Q: The target is the oligopeptide transport ATP-binding protein OppF from Vibrio, possibly just one domain of it.

Target sequence: MGAQEWIDAILSIQRIRNNDQGDALISLLLATPDDVFTDSSFHDQPLALTYFLDAGIRLYQQTLPDSAEQAFAWISFVQAKLQLCVCTPNTSRQVRDWCLIRLTRLTVLLLELCQNQPETGWHQRSRELIEAHVRLMQQFEWKHDQEHTSQNWW

Starting minibinder: MEVFPKTSRKLRRIERFAALVWYFYKAGKLTADEVIEYLEEAYDAVFNDNDEAYAKLLNRLLDELEDDDDDDFDFFDDDDDDDELLDELFRRLR

Co-folded model of the target and the binder:
């Protein structure tokens, strides 16, 4: 399935609330073409990323009352794909910044999910989430900028 | 339009604290390991409703970054809202 065909399909599902949107939405989200995340020449990449994020959040909201583990998995899947986009060398600065802001929000969403769970294994996940997100930000936004700033001592 | 659930008050506190910590990381005043430690402590303080621990954590961050000359930053002088303190800090940093 091509990226434009995927956009048309996901739009169609999001307009029709009363269909079997759970199963159809799951199938489309899992089938999202990698070009959505890695092809910076795709004109509608920002639009595709927006629909991808929206679909993931809808699945999270639908799943959360029944399974915190599955809800966590949906947001983790979205995080991994936005991270792929950030890690892609030709991703524009605007798209990279857009992704990083949403990755921060997704991390905070998962931290709240972890805190609401009684089992101590969820607290270990929260520590792993914080560390992973800080390492990502260190890698892509700021380590090289800090080194340049520090090296301009005159 | 974004479809994110509305951010809870606890999440907004953590987001604001994270922005401050991250600002100091970009300035070269914190290592990544220190950022992680600050964020983990803030997470624990906020989600356990431990306002005293949160206030001490914020004071510790400010003291480390302003060379311990801190009469202007005593969190315990008044019943100041930590949101007001964070807003003032971001104004000073801009």
């Amino acid at each position: 399935m091509g990226a434009q065909e995927w956009i048309d399909a996901i739009l169609s599902i999001q307009r029709i609330r009363n269909n079997d949107q759970g199963d159809a939405l799951i199938s489309l989200l899992l089938a999202t073409p990698d070009d959505v995340f890695t092809d910076s020449s795709f004109h509608d990449q920002p639009l595709a990323l927006t629909y991808f994020l929206d679909a993931g959040i809808r699945l999270y909201q639908q799943t959360l009352p029944d399974s915190a583990e599955q809800a966590f998995a949906w947001i983790s899947f979205v995080q991994a794909k936005l991270q792929l986009c950030v890690c892609t060398p030709n991703t524009s600065r605007q798209v990279r910044d857009w992704c990083l802001i949403r990755l921060t929000r997704l991390t905070v969403l998962l931290l709240e999910l972890c805190q609401n769970q009684p089992e101590t294994g969820w607290h270990q996940r929260s520590r792993e989430l914080i560390e992973a997100h800080v390492r990502l930000m260190q890698q892509f936004e700021w380590k090289h900028d800090q080194e340049h700033t520090s090296q301009n001592w005159w | 339009m974004e479809v994110f659930p509305k951010t809870s008050r606890k999440l907004r506190r953590i987001e604001r604290f994270a922005a401050l910590v991250w600002y100091f990381y970009k300035a070269g005043k914190l290592t990544a390991d220190e950022v992680i430690e600050y964020l983990e402590e803030a997470y624990d303080a906020v989600f356990n409703d431990n306002d005293e621990a949160y206030a001490k954590l914020l004071n510790r961050l400010l003291d480390e970054l302003e060379d311990d000359d801190d009469d202007d930053f005593d969190f315990f002088d008044d019943d100041d809202d930590d949101d007001e303190l964070l807003d003032e800090l971001f104004r000073r940093l801009r």

A: The structures and binding effects discussed here are all predictions from computer-modelled interfaces, not measurements.

Q: What does F4Y/K26L do to the binder?

A: Predicted affinity falls. The binder's F4, in the N-terminal loop, lies against the target's L53, I57, R102, R105 and L106, while K26 in helix 1 rests on the target's W142. The variant cannot be placed reliably. Tyrosine's hydroxyl may suit that largely greasy pocket poorly, but either edit could be responsible.

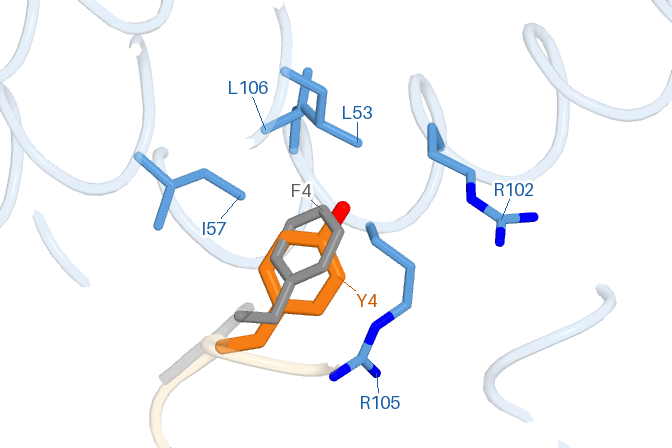
F4Y beside the target's L53, I57, R102, R105 and L106, with the old side chain gray, the new one orange and target residues blue. These views use one predicted model apiece and draw its polar contacts as dashes; only those that persist from model to model count as bonds in the text.

Q: And F47L?

A: It is predicted to bind worse. In the starting design, F47 on helix 2 leans on the target's E112 and Q115. Leucine is smaller, but with no dependable model of the new complex, the cause is unclear.

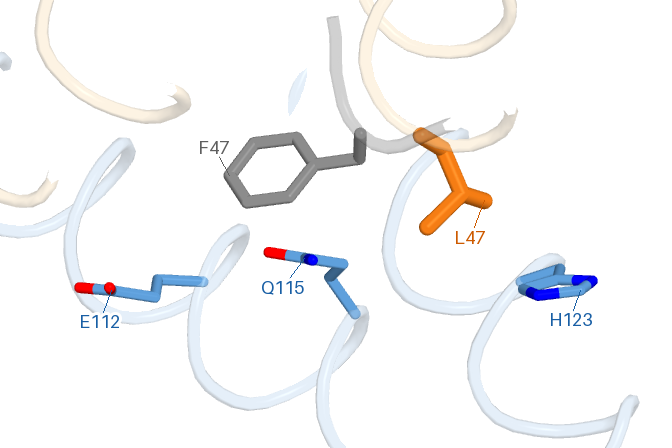
F47L with the target's E112, Q115 and H123.

Q: How does I36K/Y43F fare?

A: The modelled interaction gets much weaker, and the binder's position becomes uncertain. Both residues are on helix 2. I36 sits against the target's E131 and V134. Y43 covers the target's L111, S126 and I130, and hydrogen-bonds to Q115 and the backbone of L111 and Q115. One edit adds charge at a nonpolar contact and the other removes the bonding hydroxyl, so both are plausible causes.

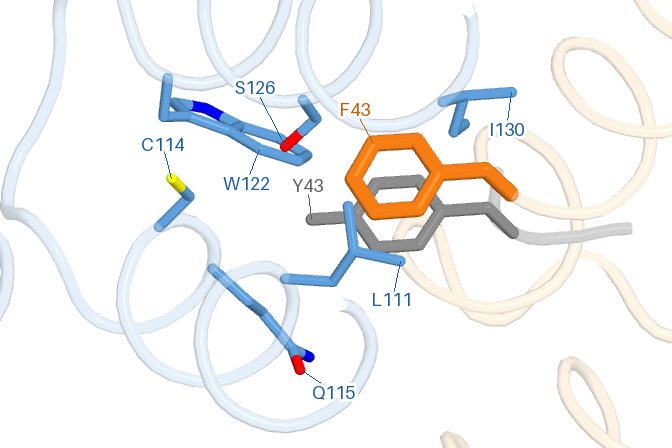
Y43F among the target's L111, C114, Q115, S126 and I130.

Q: What about E15P?

A: This is expected to be a far weaker binder. E15 touches the target's V108 from helix 1, and no trustworthy arrangement emerges with proline. Lacking a backbone NH, proline probably disrupts the helix.

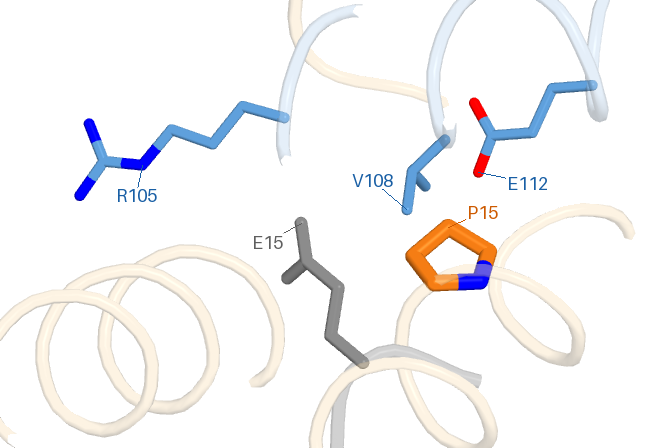
E15P near the target's R105, V108 and E112.

Q: What happens with E2I/F4S?

A: Predicted affinity falls sharply. The loop's E2 forms salt bridges with the target's R102 and R105, which isoleucine cannot do, and serine offers little of F4's nonpolar surface. The variant finds no clear seat, perhaps because the loop loses both holds.

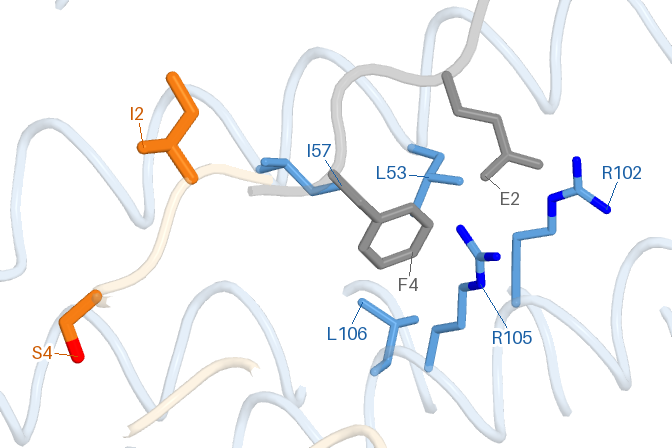
E2I/F4S laid onto the earlier complex, with the target's L53, I57, R102, R105 and L106.

Q: And E40I?

A: The modelled interaction gets stronger, making this the best design so far. On helix 2, E40 lies against the target's R127 and I130 and forms a salt bridge with R127. Isoleucine gives up the bridge but keeps both packing contacts, probably suiting I130 and the hydrocarbon stem of R127 better. The binder also shifts, so its I36 reaches the target's R135 and its V3 leaves D54. E40I is carried forward.

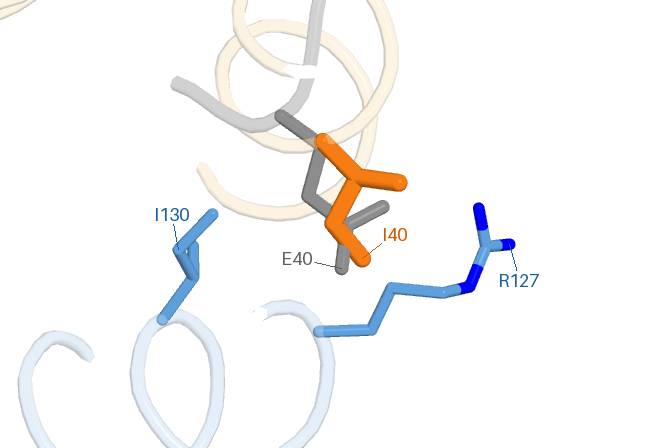
E40I with the target's R127 and I130.

Q: What does F4G/P5E do on that background?

A: The pair is predicted to be very harmful. Glycine removes the F4 ring from its pocket, and glutamate replaces P5, which rests on the target's L109. No convincing complex results, possibly because the loop becomes both less hydrophobic and more flexible.

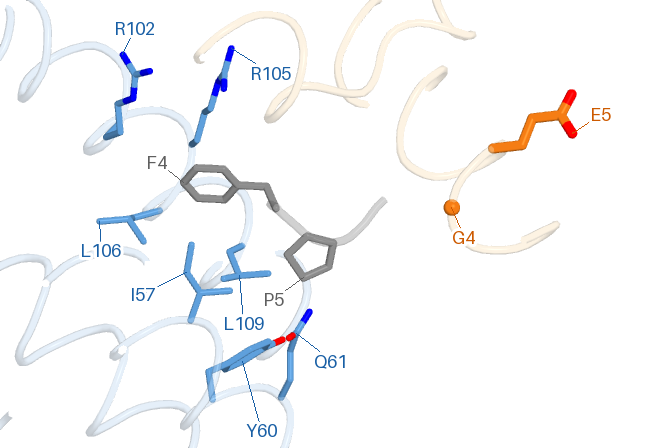
F4G/P5E laid onto the earlier complex, with target residues including I57, R102, R105, L106 and L109.

Q: How about S8P/I36L?

A: It is predicted to bind far worse, with no settled position on the target. The loop's S8 hydrogen-bonds to the target's E112 through both backbone and side chain, and proline can donate neither bond. Leucine also changes the shape that I36 presents to the target's E131, V134 and R135. The two effects cannot be separated.

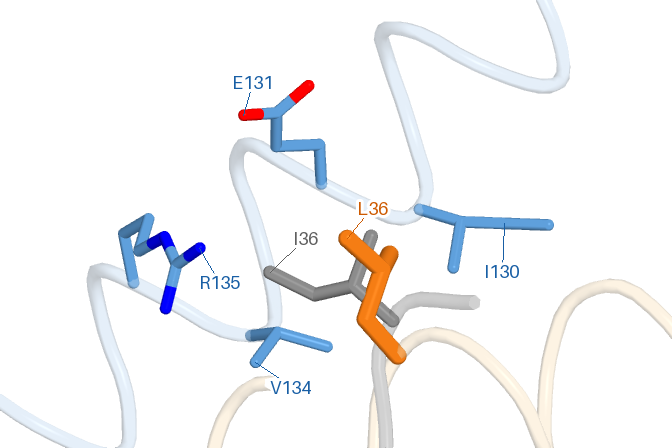
I36L with the target's I130, E131, V134 and R135.

Q: What comes of M1T/F4L?

A: Predicted affinity falls. The binder's first residue only grazes the target, at D54 before and T50 after. L4 keeps the target's I57 and R105 but loses L53, R102 and L106. That suggests leucine underfills the pocket, although M1T may contribute.

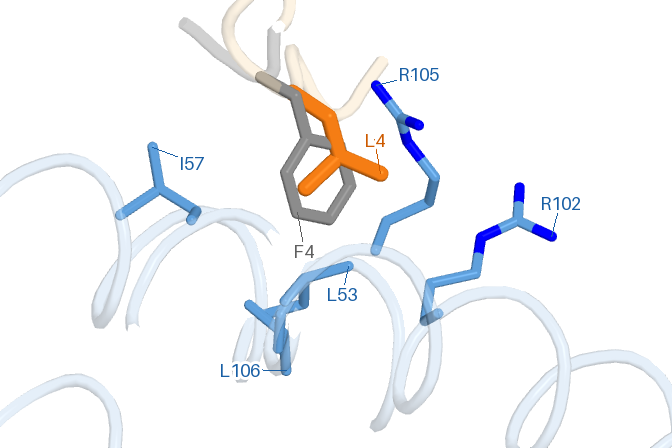
F4L with the target's L53, I57, R102, R105 and L106.

Q: And I40M/F47L?

A: Predicted affinity is about unchanged, so the best design so far stands. M40 keeps the target's R127 and I130, and L47 keeps Q115, by now F47's only partner. Elsewhere contacts are traded, with the binder's E37 replacing D44 in a salt bridge to R127. Since F47L alone lowered predicted affinity in the starting design, its cost seems to depend on its surroundings.

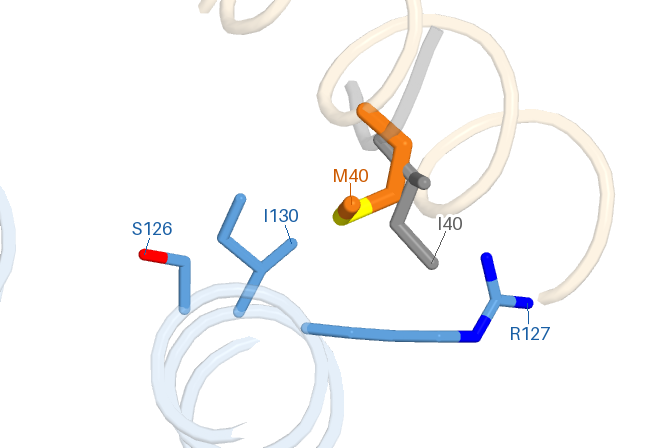
I40M with the target's S126, R127 and I130.

Q: What does I36Y do?

A: The modelled interaction weakens greatly. Tyrosine keeps the target's V134 and reaches Q138, but loses E131 and R135. The binder moves, breaking its E2 salt bridge to R102 and its L11 and E15 contacts with E112 and V108, respectively. Despite some new contacts from V3 and K10, the ring appears too bulky here.

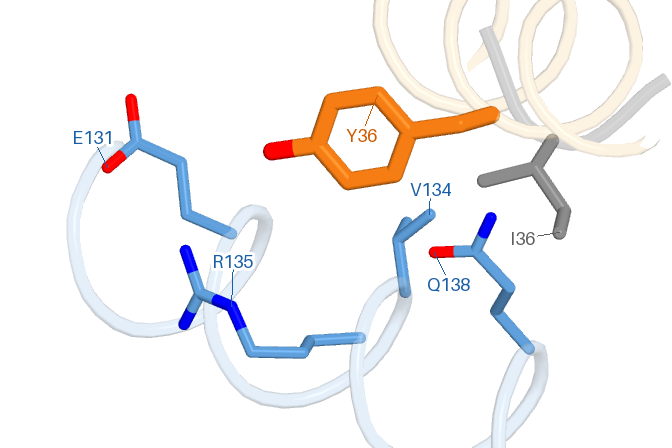
I36Y, with the old binder laid onto the new complex, beside the target's E131, V134, R135 and Q138.

Q: How does A18L fare?

A: It is predicted to be harmless, and is not kept. A18 on helix 1 has no consistent partner, whereas leucine reaches the target's M137. The binder shifts, gaining some contacts but losing others, including Y43's bond to the target's Q115 backbone. These changes may cancel out.

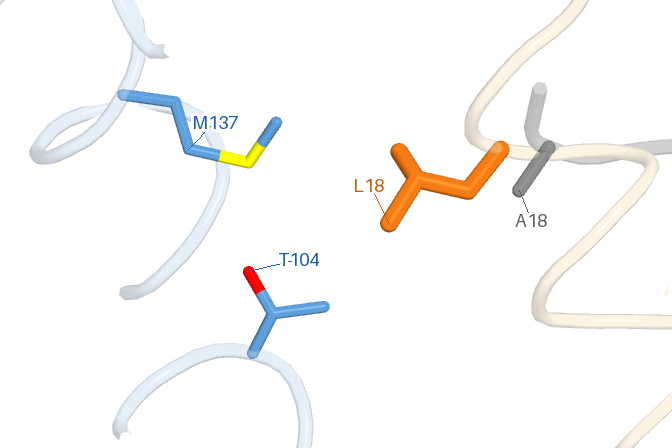
A18L with the target's T104 and M137.

Q: And V3F?

A: The modelled interaction hardly changes, and V3 stays. This loop residue only brushes the target's I57 and Q61, and phenylalanine just adds a faint touch on D54. The ring apparently finds nothing to fill.

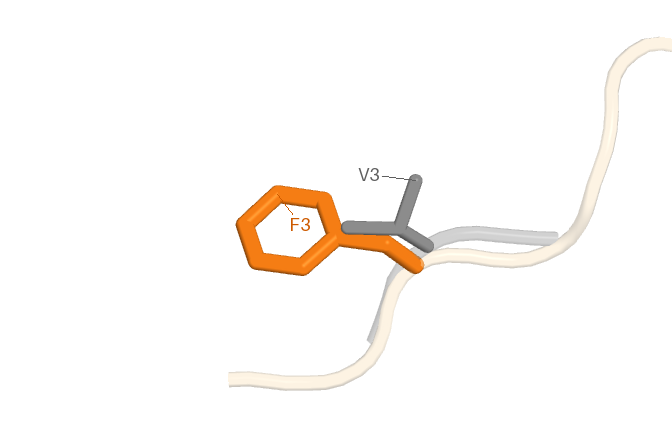
V3F, with no target residue close enough to be drawn.

Q: What about L11A/K26Y?

A: It is expected to bind about as well, and neither edit is kept. On helix 1, L11 presses on the target's V108 and E112, which alanine scarcely reaches. K26 now has no regular partner, and tyrosine only skims the target's M137, E141 and W142. The binder's W22 gains V134. Either L11 contributes little or the small gains offset its loss.

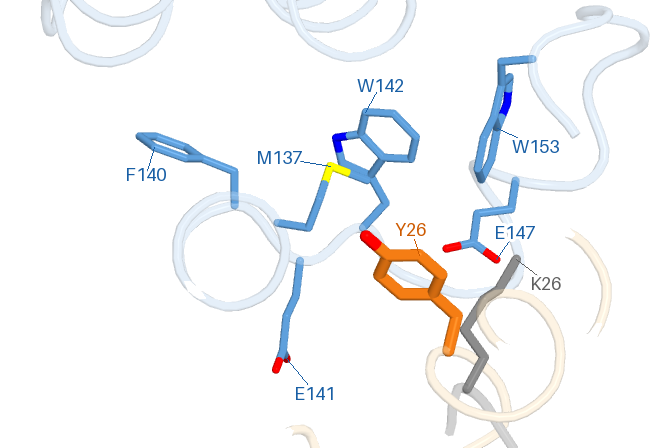
K26Y with target residues including M137, F140, E141 and W142.

Q: What does F4D do?

A: Predicted affinity drops steeply, and the binder cannot be placed with confidence. The target's R102 and R105 might seem to welcome an acid, but F4 packs against them along with L53, I57 and L106. This single edit suggests the pocket needs nonpolar bulk more than a complementary charge.

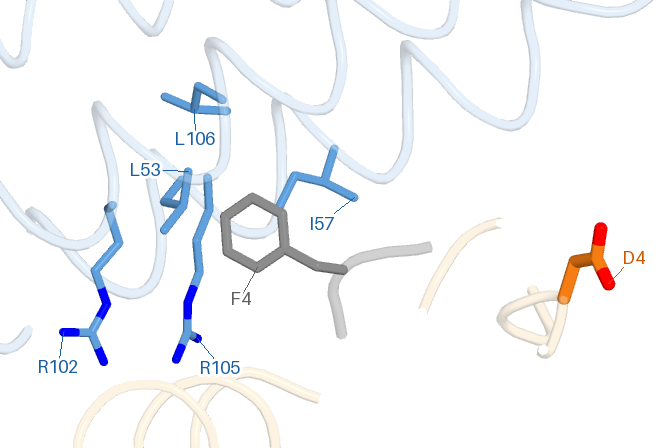
F4D laid onto the earlier complex, with the target's L53, I57, R102, R105 and L106.

Q: And I36K by itself?

A: A much weaker binder is expected, again without a reliable complex. Lysine could in principle pair with the target's E131, but it probably fits poorly against V134 and brings positive charge near R135. This edit could account for the I36K/Y43F result, leaving the effect of Y43F unknown.

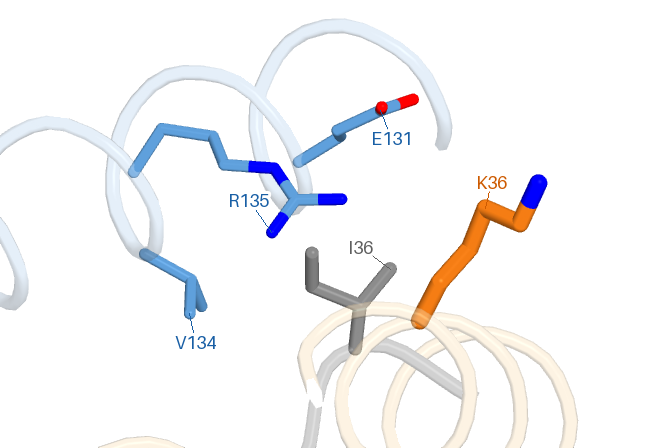
I36K laid onto the earlier complex, with the target's E131, V134 and R135.

Q: What happens with L11M/W22K?

A: Predicted affinity rises greatly, and both helix 1 edits are kept. M11 retains the target's V108 and E112 and also reaches L111. W22 lay on the target's M137, whereas K22 forms a salt bridge with E141 and rests on W142. The binder's Y25 and V35 also gain W142, and Y25 hydrogen-bonds to Q138, which A32 leaves. Removing the bulky tryptophan may let these neighbours close in, but neither edit can take the credit alone.

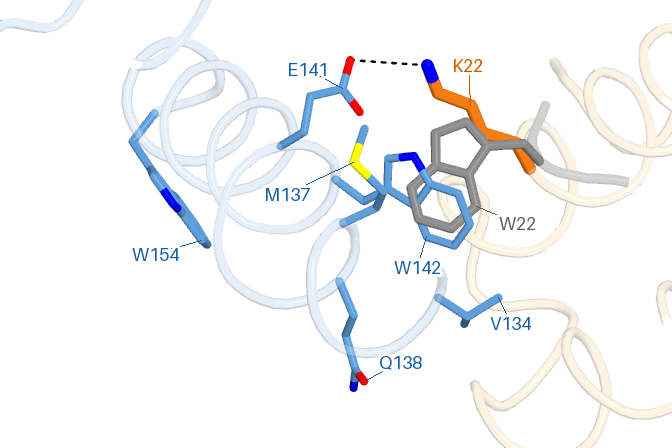
W22K with the target's V134, M137, Q138, E141 and W142.

Q: Which design is best overall?

A: The one carrying L11M/W22K/E40I, which has a confidently modelled interface and is predicted to bind far better than the start.

Final sequence: MEVFPKTSRKMRRIERFAALVKYFYKAGKLTADEVIEYLIEAYDAVFNDNDEAYAKLLNRLLDELEDDDDDDFDFFDDDDDDDELLDELFRRLR

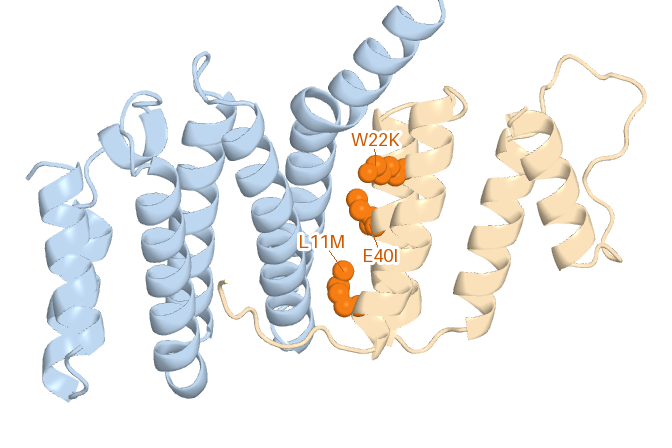
The final complex, with the target pale blue, the binder pale orange and side chains that differ from the start as orange spheres.

Q: What does this target want from a binder?

A: In the binder's loop, the predictions favor phenylalanine at position 4, filling the target's pocket around L53, I57 and L106. E2, P5 and S8 support it through the target's R102, L109 and E112, though none was changed alone.

On helix 2, they favor isoleucine at 36 against the target's V134, and a nonpolar residue at 40 over R127 and I130, even at the cost of a salt bridge. Y43 supplies both packing and hydrogen bonds. On helix 1, they favor M11 and K22 together, reaching the target's L111 and E141, with Y25 against W142.

The predictions argue against small or charged residues at 4, lysine or tyrosine at 36, and proline within helix 1. Extra bulk at 3 or 18 brings no predicted gain.